# Designing a nanobody against a gonococcal PepSY domain

Our target is a PepSY domain-containing protein from Neisseria gonorrhoeae.

Here is its sequence: KTIKKQKKTPRPTPKKAAWARVGGKITDIDLEHDDGRPHYDVEIVKNGQEYKVVVDARTGRVISSRRDD

We start from this nanobody: EVQLVESGGGLVQAGDSLRLSCTASGRLSSDYLVAWFRQAPGKEREFVSVILWGDGTADYADSVRGRFSISADSAKNTVYLQMNSLKPEDTAVYYCAVADLDNLNDPEDPDAYDHWGQGTQVTVSS

Modelled complex:
């Protein structure tokens, strides 16, 4: 018997996770590997400001977000 | 296939409020963006507001920020646009549209949206 873990929603994609945090126009997505902790770097432009949102590739959760000046 | 029906448009005076509805006839994924665009005569469609269906995160064009509010009711499969402090410049046909967020980069680009309603007219007299 395969037990399917019932979740309210699937794990979010990098775009969904980043957009939910910041919104705006997604301009780049890169998958990075840091010492066994893969993550997506999602770049966003909103209101003329650049943001970088880091999303954990395994969980789909936002690790950090920052405005790039 | 998702079909969208807008309602709630009408003729109002400057300063009035109006609430538009966009009801979907199919299941909306939590990854879908639902957006409002508007088109005045002789102009191209203009982004108004967007909401992420499952999450409720929203964004607005600068021209309407602080006056308009977008919300979703998942039980009714409906997105609302509450329009307050209406101005004659808000006169337009208002359209709702949906797209899968995973398939677009710019939620303000009308070409990014897959399905459109037929529109509802809002006229604001001075």
């Amino acid at each position: 018997k395969t037990i399917k873990k019932q979740k309210k929603t699937p794990r979010p994609t990098p775009k969904k996770a980043a957009w939910a945090r910041v919104g705006g126009k997604i301009t780049d997505i890169d998958l990075e590997h840091d010492d066994g902790r893969p993550h997506y770097d999602v770049e966003i432009v909103k209101n003329g400001q650049e943001y970088k949102v880091v999303v954990d590739a395994r969980t789909g959760r936002v690790i950090s977000s920052r405005r790039d000046d | 296939e998702v079909q969208l029906v807008e309602s709630g448009g009408g003729l109002v005076q400057a300063g009035d409020s109006l609430r538009l509805s966009c009801t979907a006839s199919g299941r909306l994924s939590s990854d879908y963006l639902v957006a409002w665009f508007r088109q005045a005569p002789g102009k191209e469609r203009e982004f108004v507001s967007v909401i992420l269906w499952g999450d409720g995160t929203a964004d607005y064009a600068d021209s309407v920020r602080g006056r308009f509010s977008i919300s979703a009711d998942s039980a009714k499969n409906t997105v609302y646009l509450q329009m307050n402090s209406l101005k004659p410049e808000d006169t337009a046909v208002y359209y709702c549209a949906v797209a899968d967020l995973d398939n677009l980069n710019d939620p303000e680009d009308p070409d990014a949206y897959d399905h459109w309603g037929q529109g509802t007219q809002v006229t604001v007299s001075s």

Numbering runs sequentially along each chain. The target's site takes in helical K15, K16, W19 and A20, strand residues K25, I26 and K46, and loop residues T13, G23, G24 and N47.

Every structure and binding outcome we will see is computed, not measured. Each candidate mutates the nanobody and is compared with the current lead, initially our starting design.

## 1. N105F

N105F weakens predicted binding. In CDR3, N105 hydrogen-bonds to the target's K15 and pairs backbone to backbone with its I26. Phenylalanine's side chain cannot form that K15 bond, which may matter, but no reliable pose emerges to tell us. We keep asparagine.

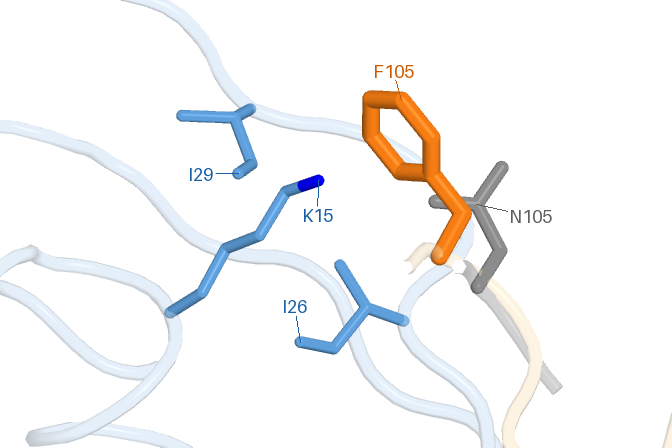
N105F near the target's K15, I26 and I29, with the old side chain gray, the new one orange and target residues blue. Throughout, dashed lines are the polar contacts of just the one model drawn; the description keeps to bonds found in a majority of the models.

## 2. D106L

If we introduce D106L, we see looser predicted binding. This CDR3 aspartate rests against the target's K25, so leucine plausibly forfeits a useful charge attraction. The new pose is too uncertain to confirm that, and aspartate stays.

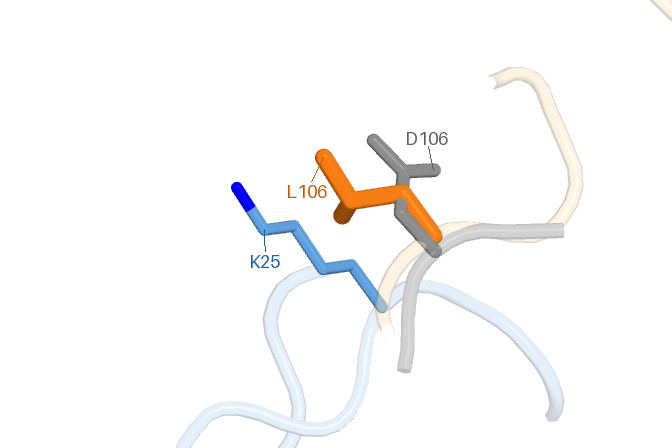
D106L beside the target's K25, with the variant laid onto the earlier pose.

## 3. V34I/L101I

Relative to the current lead, V34I/L101I makes the modelled interaction stronger. Position 34 in CDR1 has no consistent target contact either way. In CDR3, L101 lies against the target's K15, K16 and W19, and isoleucine here keeps K16 and W19. The contacts don't explain the gain, and we cannot credit either mutation alone. Both go forward.

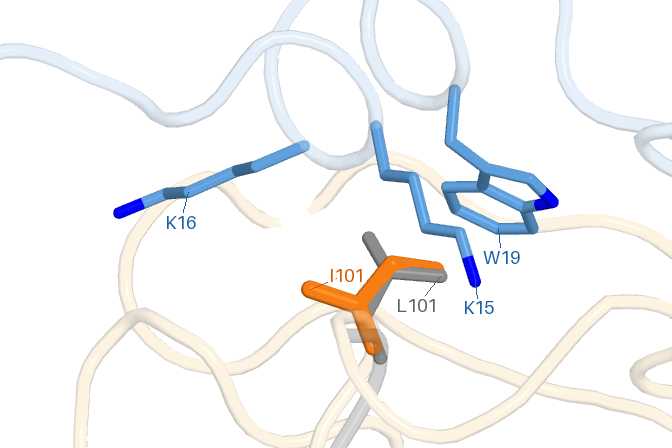
L101I with the target's K15, K16 and W19.

## 4. D59Y

D59Y is expected to improve binding greatly. This CDR2 aspartate only grazes the target's W19, G24 and K46, whereas tyrosine packs against all of them and G23. Glycines leave the backbone exposed, and a broad ring probably covers that surface well.

The binder's L52 and T57 also gain contacts with the target's A20, and framework R65 hydrogen-bonds to its N47, while P107 loses touch with W19. This becomes the current lead.

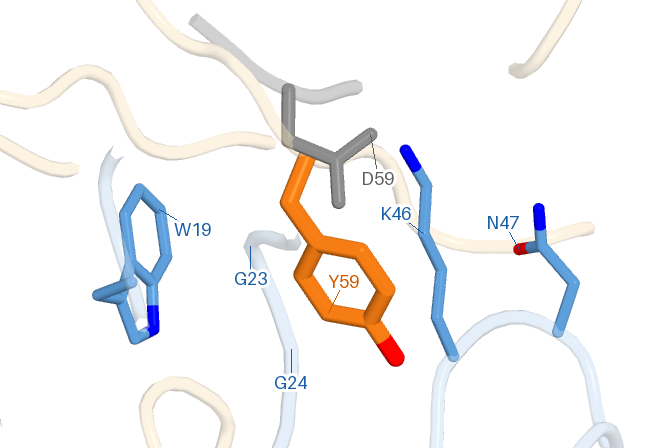
D59Y among the target's W19, G23, G24, K46 and N47.

## 5. Y59P/P107G

For Y59P/P107G, the predicted outcome is a large loss. We remove both the tyrosine ring and the CDR3 proline lying against the target's G24 and K25. Lost packing or altered backbone flexibility could be responsible, but there is no trustworthy pose, and we cannot separate the mutations. Neither is kept.

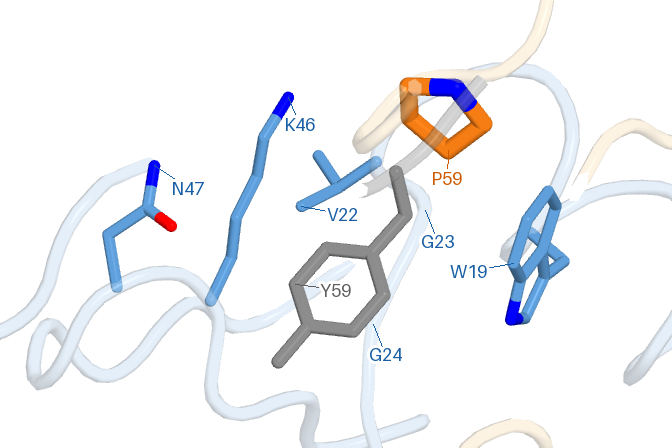
Y59P near the target's W19, G23, G24 and K46, with the variant laid onto the earlier pose.

## 6. N105Q

N105Q sharply weakens predicted binding. Glutamine keeps the backbone pairing with the target's I26 and adds a hydrogen bond to that backbone, but loses the K15 bond and the packing against I26. Since phenylalanine also fares worse, this position seems to need both asparagine's amide and its short reach. N105 remains.

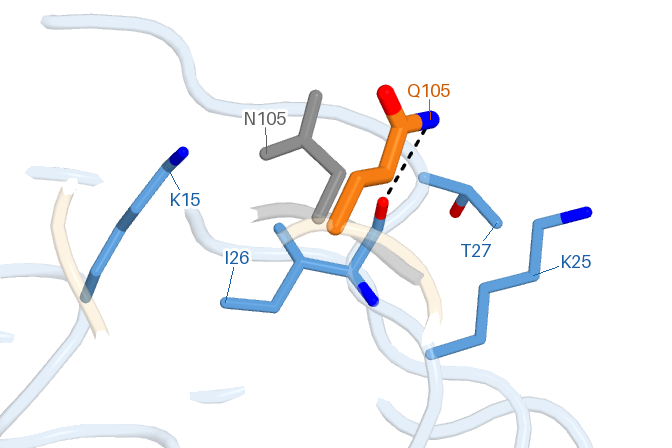
N105Q with the target's K15, K25, I26 and T27.

## 7. A58T

If we introduce A58T, the model gives tighter binding. This CDR2 alanine has no steady contact, and threonine merely brushes the target's W19, G23 and K46, while the binder's R65 loses its bond to N47. Threonine might steady the backbone beside Y59, though the contacts offer little explanation. We carry it forward.

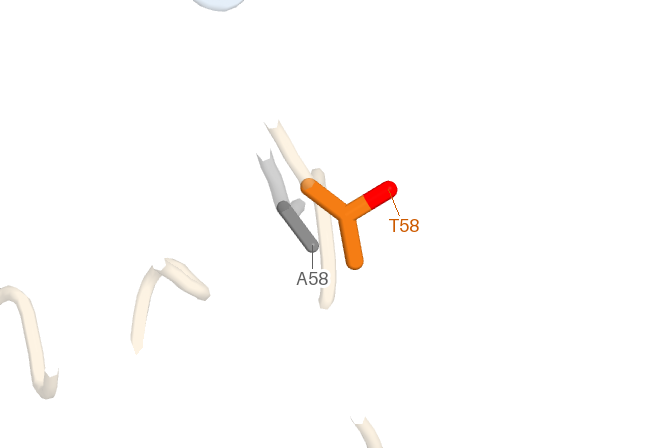
A58T, with no target residue close enough to be drawn.

## 8. D55E/N103F

Relative to the current lead, D55E/N103F makes the predicted interaction neither stronger nor weaker. Either acid at CDR2 position 55 rests on the target's A20, and either residue at CDR3 position 103 only skims its K15. With those contacts unchanged, so is the current lead.

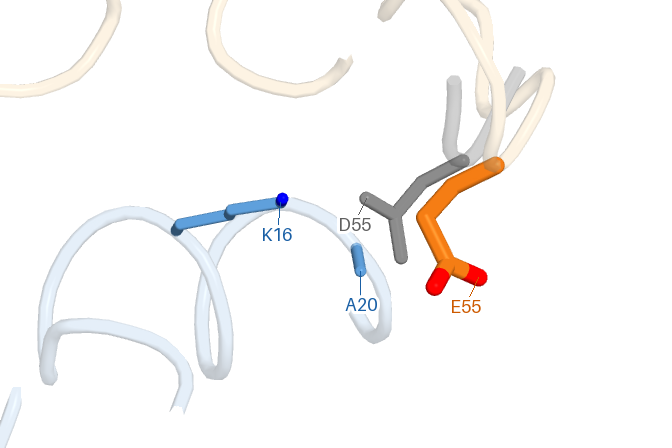
D55E near the target's K16 and A20.

## 9. L33V

L33V is expected to impair binding. In CDR1, leucine packs against the target's W19, and the shorter valine apparently cannot reach it. CDR3 also loses packing, from I101 to the target's K15 and from N105 to its I26. We keep leucine.

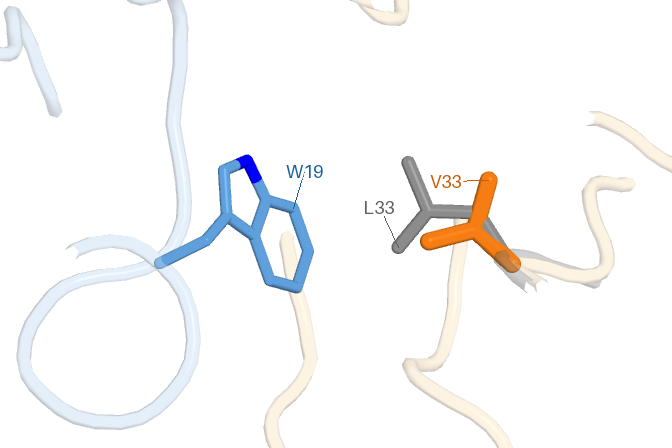
L33V beside the target's W19.

## 10. L52I

With L52I, predicted engagement suffers a large loss. This CDR2 leucine sits against the target's W19 and A20, but isoleucine meets K16 instead, and the pose shifts. Despite new hydrogen bonds elsewhere, the binder's S30, V50 and D55 lose their contacts with K16, W19 and A20 respectively, and R65 approaches the like-charged K46. Branching closer to the backbone probably fits this spot poorly, so leucine stays.

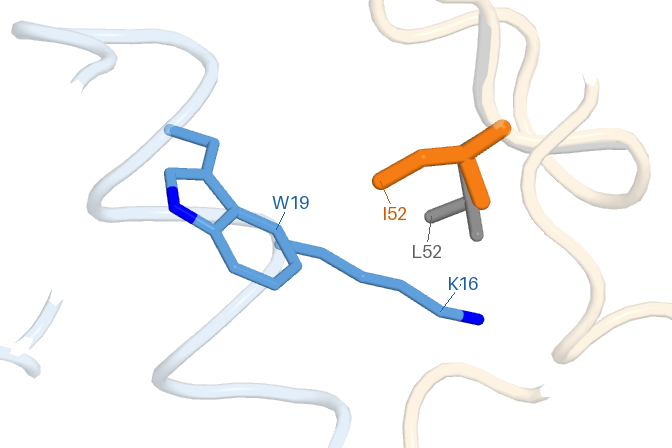
L52I with the target's K16 and W19, the old binder laid onto the new pose.

## 11. L33W/Y59L

L33W/Y59L greatly weakens predicted binding. Both new side chains touch the target's W19, but leucine gives up tyrosine's contacts with G23, G24 and K46. The pose moves: the binder's D55 takes up a salt bridge with K16, while S30 and D31 lose their bonds to it and V50 leaves W19. Extra bulk at 33 or reduced coverage at 59 could be responsible. We take neither.

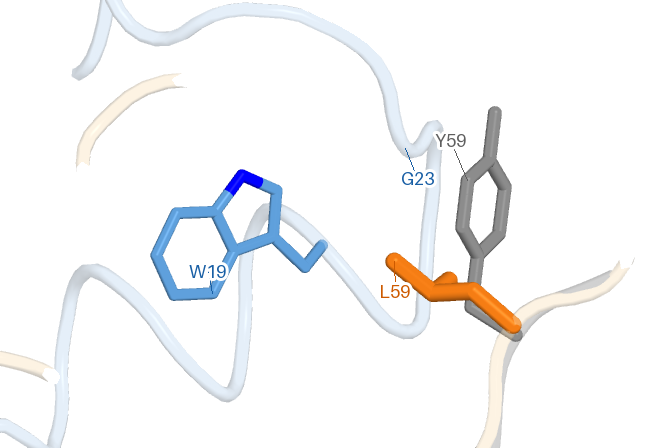
Y59L near the target's W19 and G23, the old binder laid onto the new pose.

## 12. T58K

If we introduce T58K, we see looser modelled binding. Threonine's glancing contacts with the target's W19, G23 and K46 disappear. Like alanine, lysine makes no lasting contact, and its positive charge may suit this lysine-rich site poorly. Threonine remains.

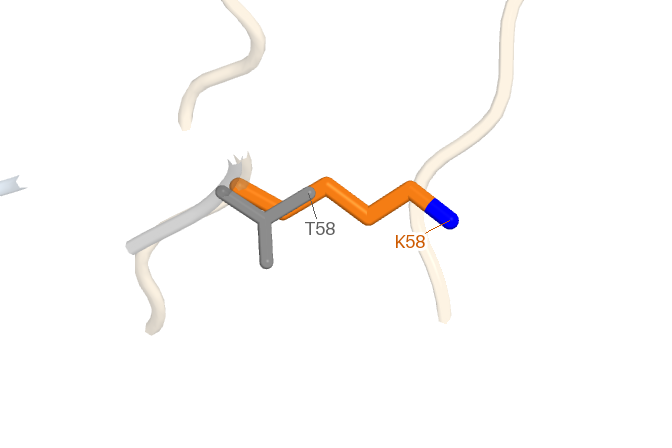
T58K, with no target residue near enough to be drawn.

## 13. S30V/T57S

Relative to the current lead, S30V/T57S makes the predicted interaction weaker. In CDR1, valine trades serine's hydrogen bond to the target's K16 for packing. In CDR2, serine preserves threonine's contacts with W19 and A20, including the bond to A20's backbone. The binder's T58 and R65 gain bonds to K46 and N47. The lost K16 bond is a plausible cause, though untested alone, and both mutations are dropped.

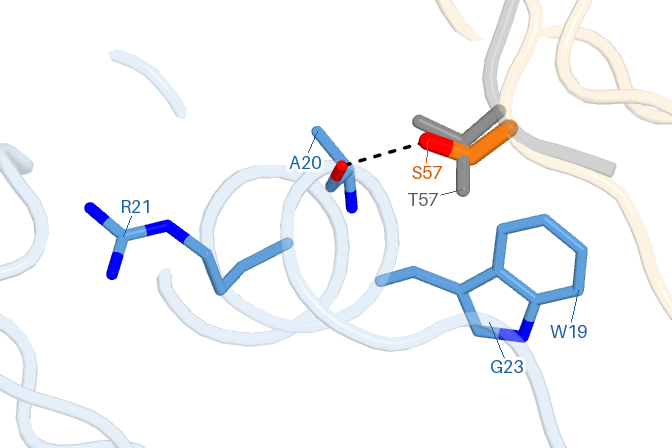
T57S with the target's W19, A20, R21 and G23.

## 14. Y59N

Y59N is expected to impair binding severely. Asparagine loses the target's W19 and only grazes G23, G24 and K46. The binder's P107 regains W19, while I101 loses K15. This echoes the original aspartate, suggesting that a small polar side chain cannot cover the patch. We keep tyrosine.

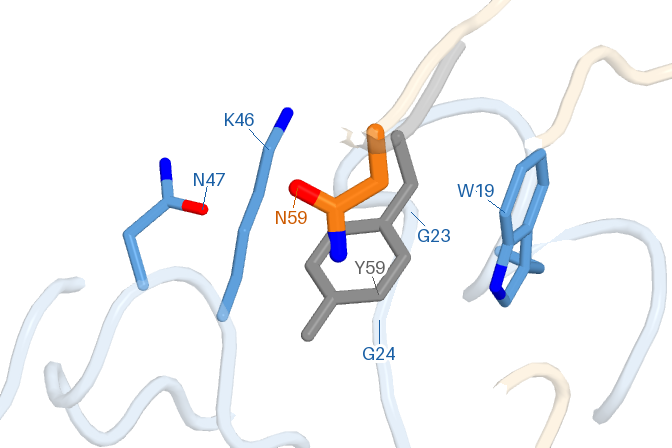
Y59N among the target's W19, G23, G24, K46 and N47.

## 15. S30T

S30T brings essentially no change in predicted engagement. Threonine retains a hydroxyl and the hydrogen bond to the target's K16, and adds a backbone bond without evident benefit. The current lead keeps serine.

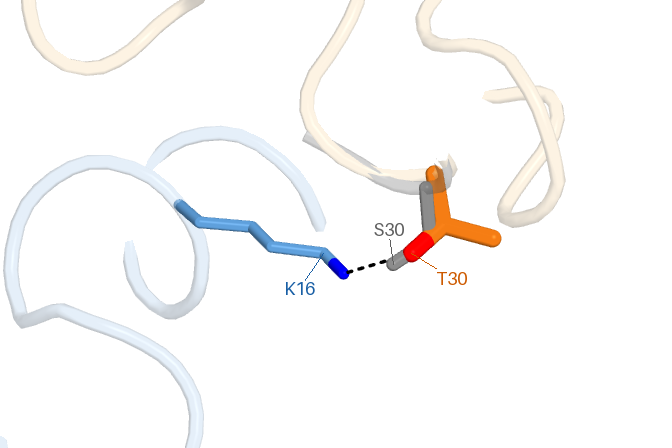
S30T beside the target's K16.

## 16. D31E

D31E has little effect on predicted binding. In CDR1, aspartate's salt bridge with the target's K16 gives way to packing by glutamate. The negative charge remains nearby, which may be enough. We stay with aspartate.

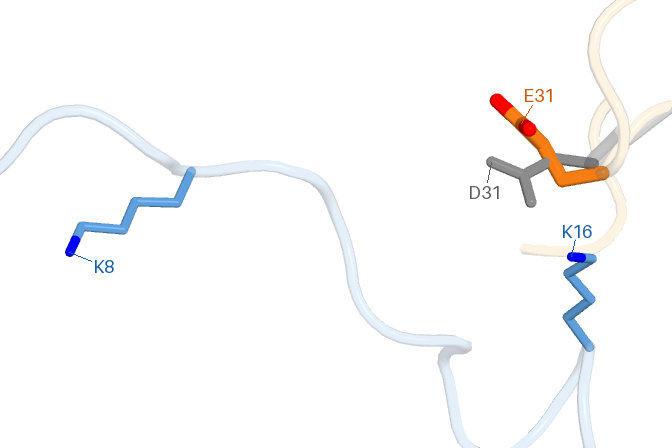
D31E near the target's K8 and K16.

## What this target wants

Our best design carries V34I/A58T/D59Y/L101I. It has a confidently modelled interface and is predicted to bind far better than the start.

Here is its sequence: EVQLVESGGGLVQAGDSLRLSCTASGRLSSDYLIAWFRQAPGKEREFVSVILWGDGTTYYADSVRGRFSISADSAKNTVYLQMNSLKPEDTAVYYCAVADIDNLNDPEDPDAYDHWGQGTQVTVSS

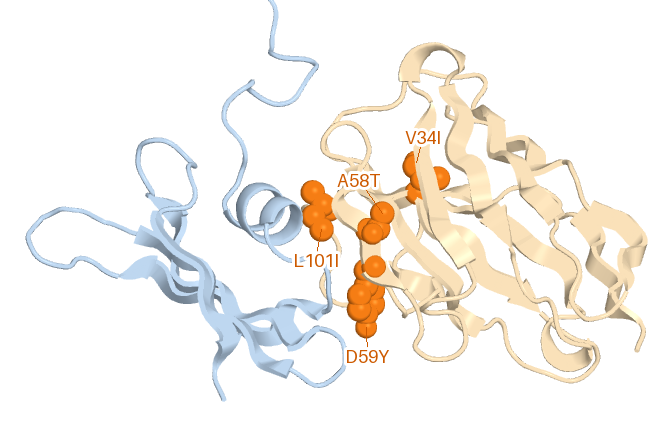
The final complex, with the target pale blue, the binder pale orange and side chains that differ from the start as orange spheres.

The predictions favor hydrophobic packing around the target's W19, supplied by the binder's L33, V50, L52 and I101. Above all, they favor tyrosine at 59, spanning the target's W19, G23, G24 and K46, with threonine beside it at 58.

Around that core, they favor polar partners for the target's lysines: a hydroxyl at binder position 30 and an acid at 31 for K16, asparagine at 105 for K15, and aspartate at 106, which ends up salt-bridged to K25. Backbone bonds from CDR3 to the target's K15 and I26 complete the arrangement.

They argue against shortening L33, changing L52's branching, putting lysine at 58 or a small polar residue at 59, enlarging N105, and replacing D106 with a hydrophobe. Even conservative swaps can be costly where the modelled fit is close.